The target is a PqqD family peptide chaperone of the HPr-rel-A system from Haliea. The site is a largely helical surface with adjoining loops, where acidic side chains lie among hydrophobic ones. The binder is an antibody Fv, numbered sequentially along VH and along VL. Every structure and binding outcome here comes from computational prediction rather than measurement.

Target sequence: MMHGWQLTSHDTLILEEVGDCVAVYSSATGETHLLDALPAEVLSCLSSGACLTHLELAVAVAEVADEPWENWQPQVCNVLERLASMQLVERFAR

Starting design: VH: QVQLVQSGAEVKKPGASVKVSCKAFGYTFTDFPMHWVRQAPGQGLEWVGWIDPEDGDTNYAQKFQGRVTMTRDTSISTAYMELSRLRSDDTAVYYCARGKDNGQKFLIWGQGTMVTVSS VL: DIQMTQSPSSVSASVGDRVTIACRASESIIMMLNWYQQRPGKAPQLLIYAVFRLHSGVPSRFSGSGSGTDFTLTINSLQPEDFATYYCQQYGSLPWTFGGGTKLEIK

A model of the two together, with the target as the first chain:
């Protein structure tokens, strides 16, 4: 079963570049996380309020990386699970 | 500056053939596929096919299979599209367009070549 | 072949208006959709790729959204230079296909 992913409901994220990483503040949790490029790009793709599957995110990420989108599926799945554990994203049954 | 320059307008009779050229400037010709897209007067865009300039491999839309031939001459960075057995509904502007490595976004377009088929 | 259906076929709007153009694919193309702008007498130019990513130099008043089969191009605060025909194009499956176009005219 393929699920969509979206930003955690009622959350406002503030992102700031810090060296090679991105700092993300979540208003919903009050926590700040330091993220590498891929997790930060995944959050950026969802920032419009979109609900996207891991395949759709893989395509979106691949366009930035200039690589075949199929190569990104496992990494995007891993990133989504990690972001969920940080309460930054949530699954949405589609 | 990256540019595609196409050959001039052609007027042909039904049953004839036309060969349009597309010369590439400002980039390594063999690094990117070359697409051909046509637009009939007052109509939308229609993909005709592509050629990989590296090895000459081609892919044509089914509608044109058997009538279109795409070739290239890497020594002069030029792609060609030949359409045979012309009919009046082949009257269109024919564009060449360069794709990108991943995704099929047409970043650079030639100026277009008008091909008019009339008796 | 994947058919791309655009609506409306034309729209008349005033400077400053918000304009929305729809594009529907006959089967899922995931996020493999581009938008092109074509001014009269000119070749098309890439506007948006991968549904929502703005091509370099494209003003932020342009945005794209959607996934799967239903996609939208939005122009916020229409400007005089935005008079053109807009095309969606799928790259999920060969042959690449375009929508029928939406002609944007000033009121």
């Amino acid at each position: 079963m393929m699920h969509g992913w979206q930003l955690t409901s009622h959350d406002t994220l503030i992102l700031e570049e810090v060296g090679d990483c991105v700092a993300v503040y979540s208003s919903a949790t009050g926590e700040t996380h330091l993220l590498d490029a891929l997790p930060a790009e995944v959050l950026s793709c969802l920032s419009s309020g979109a609900c996207l599957t891991h395949l759709e995110l893989a395509v979106a990420v691949a366009e930035v990386a200039d690589e075949p989108w199929e190569n990104w599926q496992p990494q995007v799945c891993n990133v989504l699970e990690r972001l969920a554990s940080m309460q930054l994203v949530e699954r949405f049954a589609r | 500056q990256v540019q595609l320059v196409q050959s001039g307008a052609e007027v042909k009779k039904p049953g004839a053939s036309v060969k349009v050229s597309c010369k590439a400037f400002g980039y390594t010709f063999t690094d990117f596929p070359m697409h051909w897209v046509r637009q009939a007067p007052g109509q939308g865009l229609e993909w005709v096919g592509w050629i990989d300039p590296e090895d000459g491999d081609t892919n044509y839309a089914q509608k044109f299979q058997g009538r279109v031939t795409m070739t290239r001459d890497t020594s002069i960075s030029t792609a060609y599209m030949e359409l045979s057995r012309l009919r009046s509904d082949d009257t269109a502007v024919y564009y060449c367009a360069r794709g990108k490595d991943n995704g099929q976004k047409f970043l650079i377009w030639g100026q277009g070549t008008m091909v008019t088929v009339s008796s | 072949d994947i058919q791309m259906t655009q609506s409306p076929s034309s729209v008349s709007a005033s400077v400053g208006d918000r304009v929305t153009i729809a594009c529907r694919a006959s089967e899922s193309i995931i996020m493999m959709l581009n938008w092109y702008q074509q001014r009269p007498g000119k070749a098309p130019q890439l506007l948006i790729y991968a549904v929502f990513r703005l091509h370099s130099g494209v003003p932020s008043r342009f945005s794209g959204s959607g996934s799967g089969t239903d996609f939208t191009l939005t122009i916020n605060s229409l400007q005089p230079e935005d008079f053109a025909t807009y095309y969606c194009q799928q790259y999920g499956s060969l042959p690449w296909t375009f929508g029928g176009g939406t002609k944007l005219e000033i009121k």

At the start, VL CDR-L1 rests against target Leu52, Glu56, Val59 and Trp69, while CDR-L2 meets target Glu41, Cys45, Ala60, Glu63 and Val64. VH CDR-H3 reaches target Ala62, Glu63, Asp66 and Glu67.

## Mutant 1

With VH Lys100Asn in CDR-H3 and VL Tyr49Lys in the framework, binding is expected to increase relative to the start. VH Lys100 only grazes target Asp66, whereas Asn hydrogen-bonds to it. VL Lys49 keeps the tyrosine's packing against target Glu63 and adds a salt bridge.

Nearby, VL Arg53 also pairs with target Glu63 and VH Asp101 gains a backbone hydrogen bond to target Asp66, although VH Asn102 loses contacts. Either change could account for the gain, and both enter the working design.

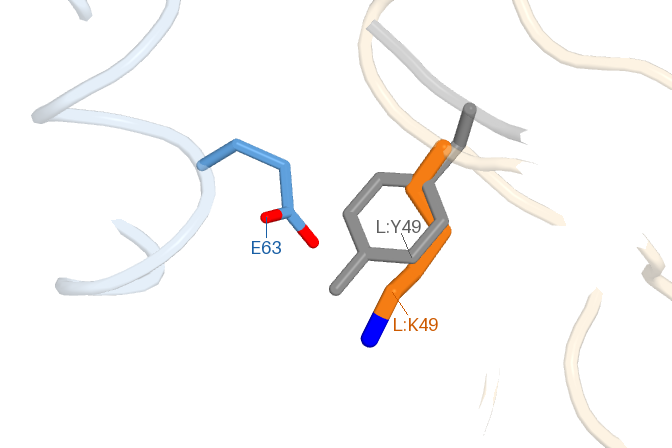
VL Tyr49Lys beside target Glu63, with the old side chain gray, the new one orange and the target blue. In every panel, a dashed line is a polar contact in that particular model; the text goes by what most predictions agree on, which may be fewer bonds.

## Mutant 2

VL Phe52Val, in CDR-L2, is predicted to underperform the working design by a wide margin. The Phe ring lies against target Cys45 and Ala60, and a short, branched valine may be unable to fill that space. The mutant cannot be placed reliably, so its contacts are unknown.

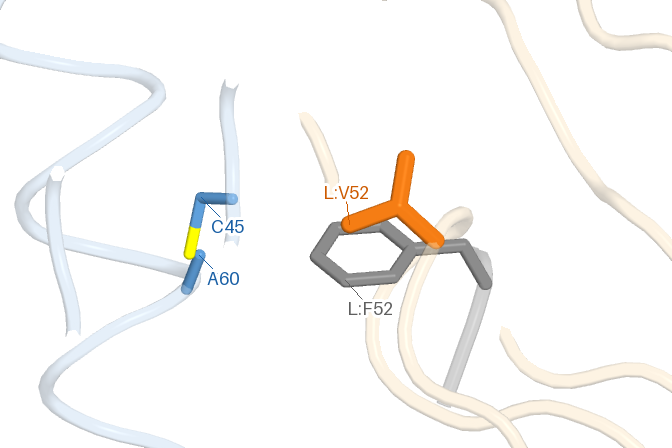
VL Phe52Val with target Cys45 and Ala60.

## Mutant 3

If VH Asp101Arg in CDR-H3 and VL Tyr91Ile in CDR-L3 were made, binding would probably be compromised. VH Arg101 keeps the backbone hydrogen bond to target Asp66 and removes a close pairing of negative charges, but loses the packing there. VL Tyr91 brushes target Val59 and Glu63, while Ile makes no lasting contact. The two effects cannot be separated, and neither change is kept.

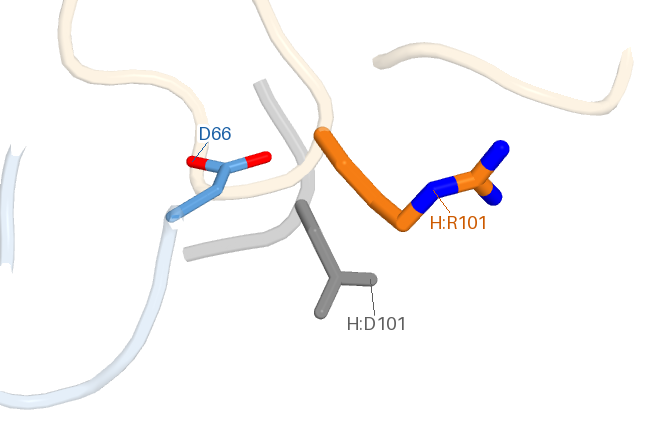
VH Asp101Arg with target Asp66.

## Mutant 4

Here the binder carries VL Met31Arg, in CDR-L1, and falls far below the working design in predicted binding. Met sits against target Leu52 and Glu56, while the Arg mutant has no dependable modelled position. Despite the nearby acid, a bulky charged group may suit this partly hydrophobic patch poorly.

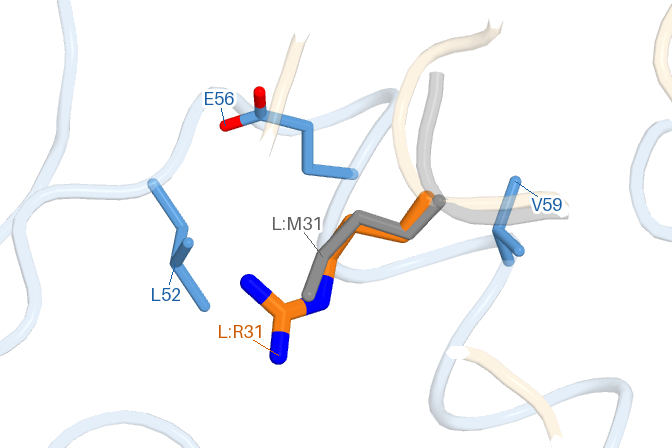
VL Met31Arg with target Leu52, Glu56 and Val59.

## Mutant 5

Once VL Phe52Ile and Arg53Gln are introduced in CDR-L2, binding is expected to drop sharply. They remove the ring that covers target Cys45 and Ala60 and the charge that pairs with target Glu41 and Glu63. Either loss could matter, and the modelled complex is too uncertain to distinguish them.

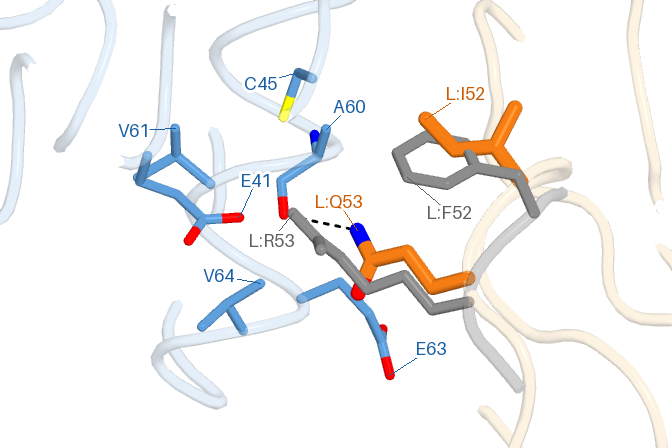
VL Phe52Ile and Arg53Gln with target Glu41, Cys45, Ala60 and Glu63.

## Mutant 6

Assessed alone, VL Arg53Ser greatly underperforms the working design in the prediction. Besides its salt bridges to target Glu41 and Glu63, Arg hydrogen-bonds to the backbone of target Ala60 and leans on target Val64. No reliable arrangement emerges for Ser, which presumably lacks the reach and charge to replace it.

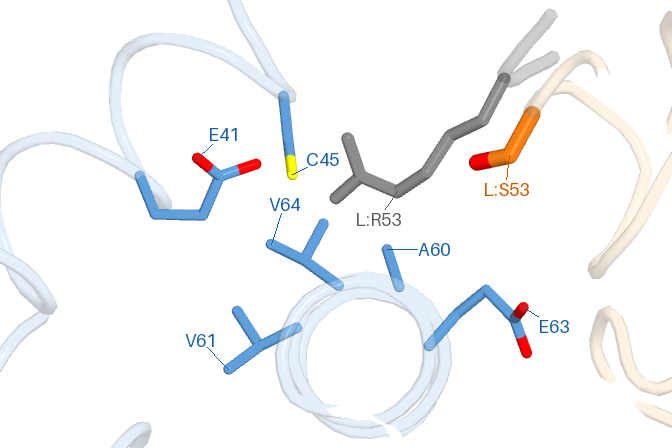
VL Arg53Ser with target Glu41, Ala60, Glu63 and Val64.

## Mutant 7

Making VL Met31Lys and Arg53Asn would probably weaken binding severely. The first puts a charge where Met meets target Leu52 and Glu56, and the second removes one from beside target Glu41 and Glu63. The new contacts are unresolved, but the result suggests that where a positive charge sits matters.

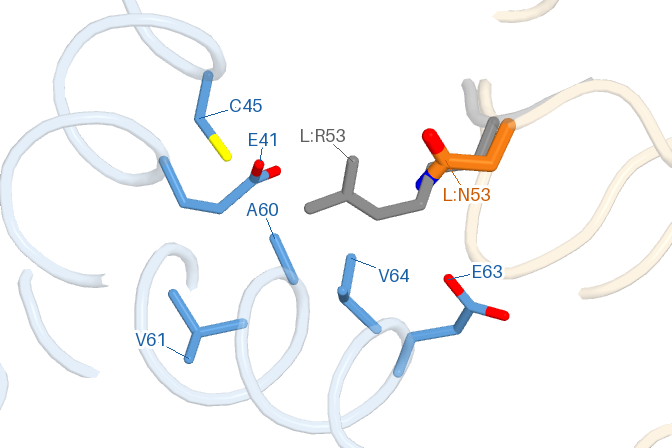
VL Arg53Asn, overlaid on the working design's pose, with target Glu41, Ala60, Glu63 and Val64.

## Mutant 8

This binder carries VH Asp101Lys and outperforms the working design in predicted binding. Asp holds its negative charge close to target Asp66. Lys keeps the backbone hydrogen bond to that residue, and VH Asn102 gains packing against target Glu67. No new salt bridge appears, so relief of repulsion is the likely benefit. Arg offers similar relief in mutant 3, where its different shape or the accompanying VL change may outweigh it. VH Lys101 joins the working design.

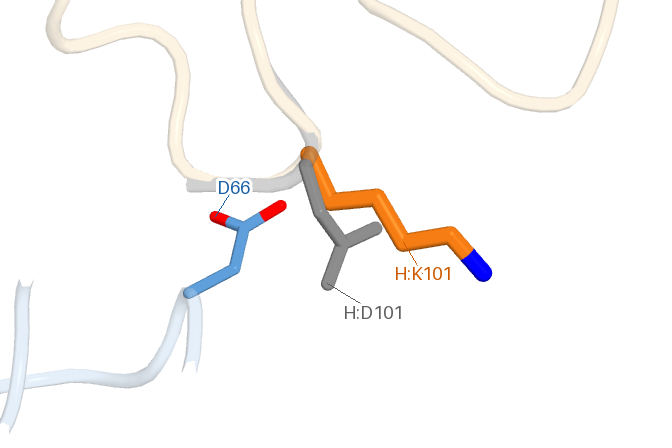
VH Asp101Lys with target Asp66.

## Mutant 9

With VH Asn100Thr, binding is expected to decrease relative to the working design. Asn both hydrogen-bonds to and rests on target Asp66, whereas Thr hardly reaches it. VH Asn102 also loses its packing against target Glu67. The longer amide side chain seems better placed to engage this loop.

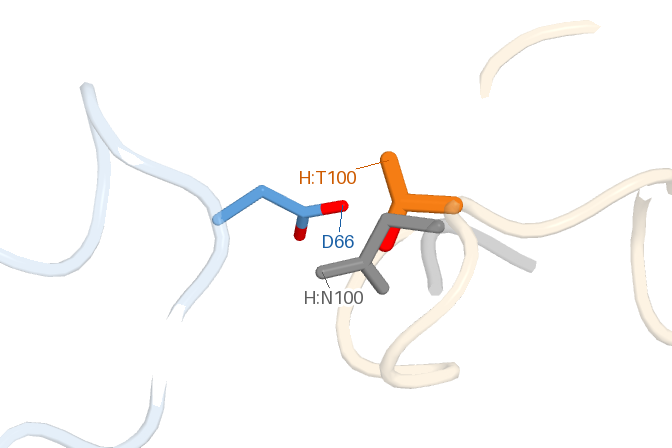
VH Asn100Thr with target Asp66.

## Mutant 10

VL Arg53Ile is computed to perform far worse than the working design. Ile touches target Glu63, but the salt bridges to target Glu41 and Glu63 disappear, along with the contacts to target Ala60 and Val64. VL Ser67 also stops packing against target Glu56. Hydrophobic contact alone appears insufficient here.

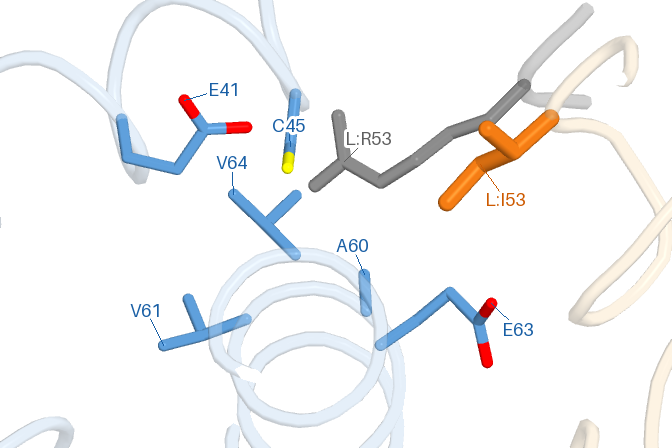
VL Arg53Ile with target Glu41, Ala60, Glu63 and Val64.

## Mutant 11

If VH Asn100Asp and VL Phe52Asp were made, binding would probably be badly compromised. One acid replaces a hydrogen-bond partner of target Asp66, and the other replaces the ring on target Cys45 and Ala60. Repulsion and lost hydrophobic packing are both plausible, though there is no trustworthy model of the complex to confirm either.

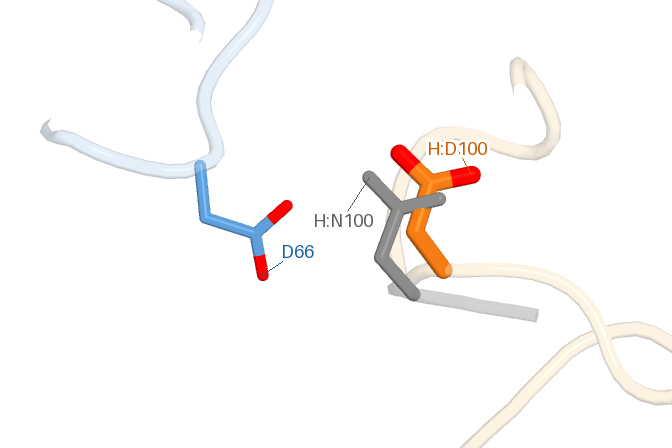
VH Asn100Asp with target Asp66.

## Mutant 12

Here the binder carries VL Lys49Tyr, restoring the starting residue, and trails the working design in predicted binding. Tyr still lies against target Glu63 but cannot form a salt bridge. VL Arg53 also loses its bridge to that residue and its contact with target Val64. A new hydrogen bond from VL Tyr91 to target Glu63 apparently does not compensate, so VL Lys49 stays.

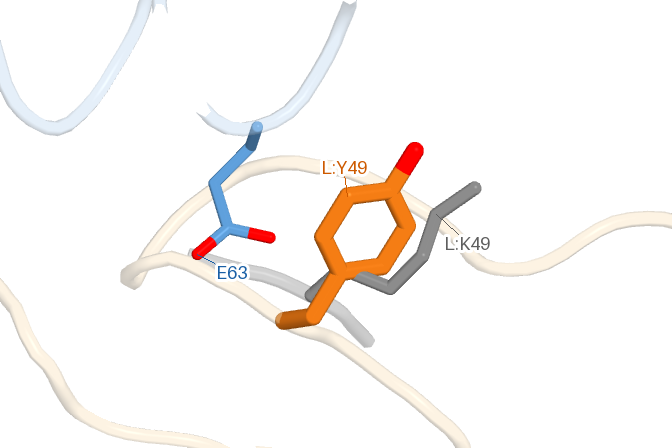
VL Lys49Tyr with target Glu63.

## Mutant 13

Once VL Tyr91His is introduced, binding is expected to decline. Tyr only skims target Val59 and Glu63, and His has no persistent contact with the target. Such marginal contacts do not readily explain the result.

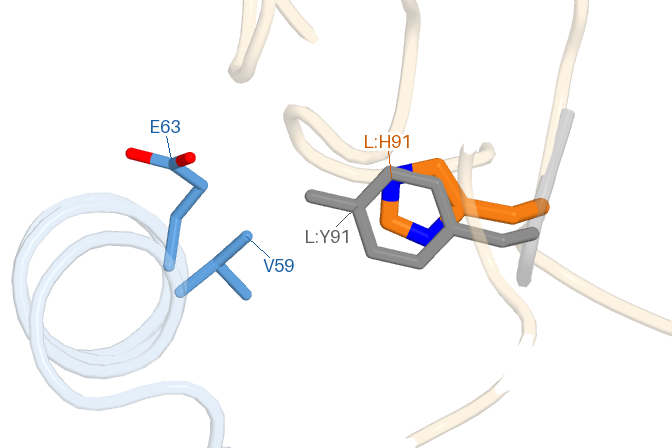
VL Tyr91His with target Val59 and Glu63.

## Mutant 14

Assessed together, VL Met31Ile and Arg53Lys are predicted to outperform the working design. Ile keeps the contact with target Glu56 and exchanges target Leu52 for Val59 and Ala60, while VL Phe52 picks up target Leu52. Lys retains the salt bridge to target Glu41 and lies along target Ala60 and Glu63, giving up arginine's other interactions. VL Ser67 loses its packing against target Glu56.

A better hydrophobic fit with the positive charge preserved may explain the gain, though neither change is tested alone. Both enter the working design.

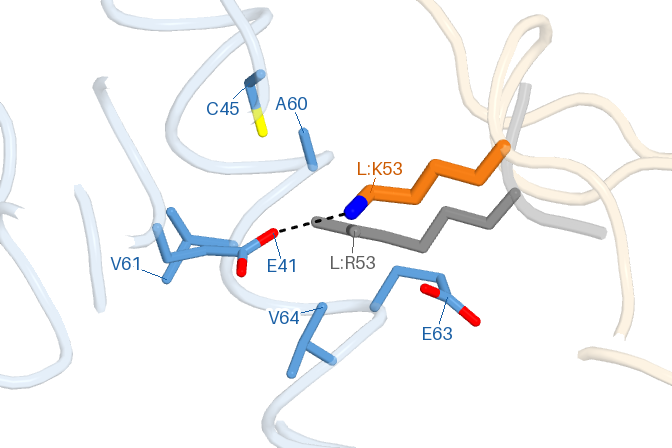
VL Arg53Lys with target Glu41, Ala60, Glu63 and Val64.

## Mutant 15

Making VH Asn102Leu and Phe106Lys in CDR-H3 would probably reduce binding greatly. VH Asn102 has a backbone hydrogen bond to target Asp66 and nestles against target Asp66 and Glu67, and Leu keeps none of this. VH Lys101 loses its backbone bond too, and VH Lys105 switches its salt bridge from target Glu63 to Asp66. Neither residue at VH 106 steadily touches the target, so any effect there may come through loop shape.

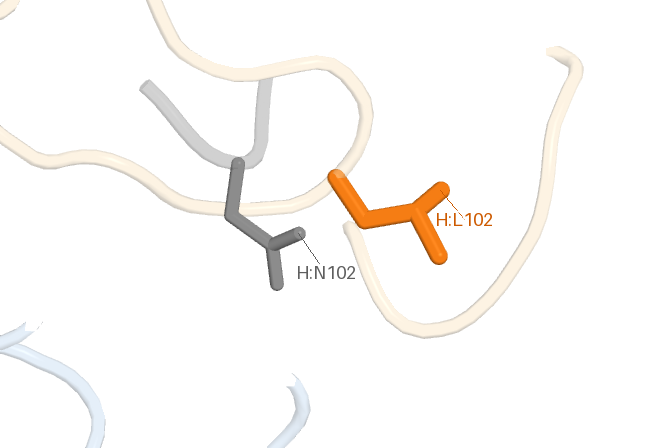
VH Asn102Leu, with the previous binder overlaid on the new pose and no target residue near enough to draw.

## Mutant 16

This binder carries VL Ile31Leu and Phe52Asn, and its predicted binding is far weaker than the working design's. Leu keeps target Glu56 and Val59 but misses Ala60. Asn loses the ring's contacts with target Cys45 and Leu52. The salt bridges from VL Lys49 and Lys53 also vanish, suggesting that packing here helps position the neighboring charges.

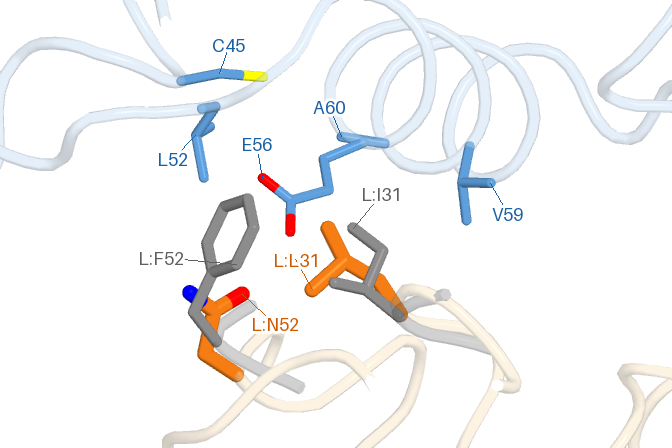
VL Ile31Leu and Phe52Asn with target Cys45, Leu52, Glu56, Val59 and Ala60.

## Mutant 17

With VL Phe52Tyr and Lys53Ile, binding is expected to fall steeply. Tyr retains target Leu52 but loses Cys45, and Ile touches target Glu63 with no bridge to Glu41. VL Lys49 also disengages from target Glu63. The result echoes mutant 10, so the cost of the added hydroxyl itself is unknown.

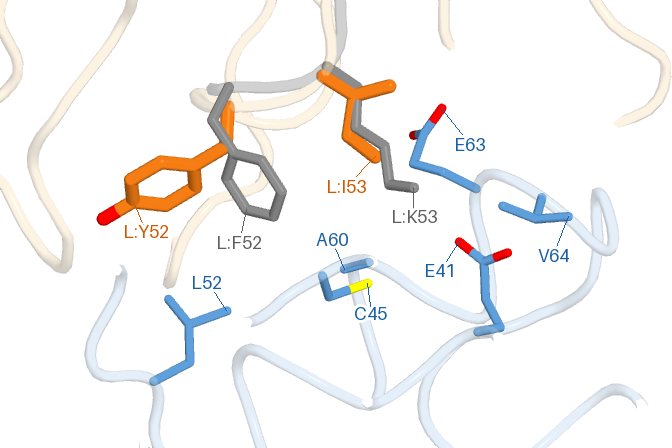
VL Phe52Tyr and Lys53Ile with target Glu41, Cys45, Leu52, Ala60 and Glu63.

## Mutant 18

VL Lys49Thr with Tyr91Phe is predicted to underperform the working design. The short, neutral Thr scarcely reaches target Glu63, and VL Lys53 also loses its packing there. Phe keeps only a faint contact with target Glu63. The lost salt bridge is a plausible cause, as in mutant 12, but either change may contribute.

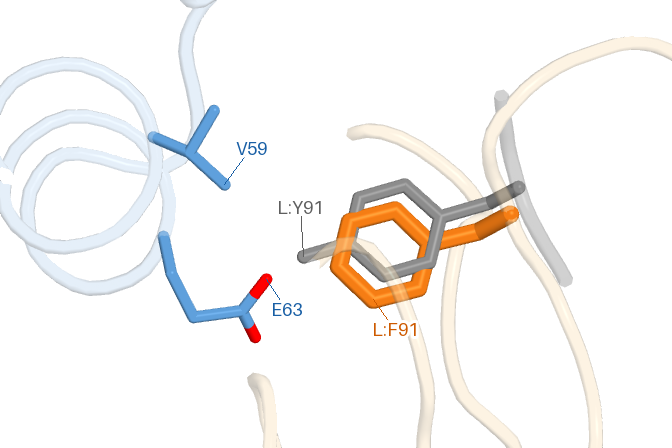
VL Tyr91Phe with target Val59 and Glu63.

## The resulting design

Mutant 14 is the best overall, with a confidently modelled interface and predicted binding far better than the start's. It carries VH Lys100Asn and Asp101Lys, and VL Met31Ile, Tyr49Lys and Arg53Lys.

Final design: VH: QVQLVQSGAEVKKPGASVKVSCKAFGYTFTDFPMHWVRQAPGQGLEWVGWIDPEDGDTNYAQKFQGRVTMTRDTSISTAYMELSRLRSDDTAVYYCARGNKNGQKFLIWGQGTMVTVSS VL: DIQMTQSPSSVSASVGDRVTIACRASESIIIMLNWYQQRPGKAPQLLIKAVFKLHSGVPSRFSGSGSGTDFTLTINSLQPEDFATYYCQQYGSLPWTFGGGTKLEIK

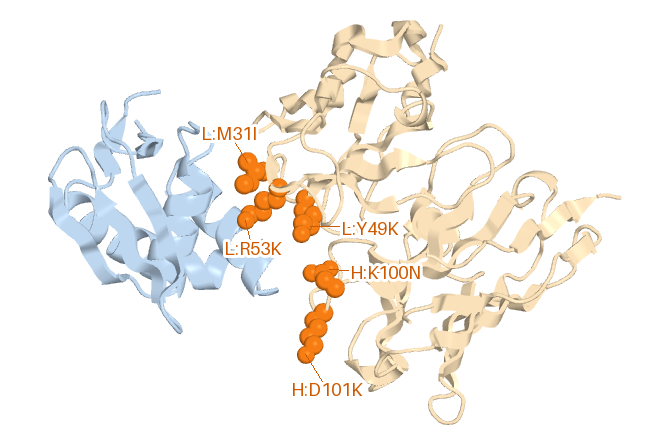
The whole final complex, with the target pale blue, the binder pale orange and side chains that differ from the start as orange spheres.

## What the target wants

The predictions favor hydrophobic packing flanked by long, positive side chains. VL Phe52 covers target Cys45 and Leu52, and VL Ile31 meets target Glu56, Val59 and Ala60. VL Ile30 and Met32, never varied, extend this patch to target Trp69. The preferred charges are Lys at VL 49, facing target Glu63, and Lys or Arg at VL 53, facing target Glu41. Around target Asp66, the favored arrangement is a side-chain hydrogen bond from VH Asn100 with backbone bonds from VH Lys101 and Asn102.

The predictions disfavor an acid beside target Asp66, a neutral residue at VL 49 or 53, and a positive charge at VL 31. Every mutant that replaces VL Phe52 or Tyr91 fares worse, often with a second change present, so they also favor keeping both rings.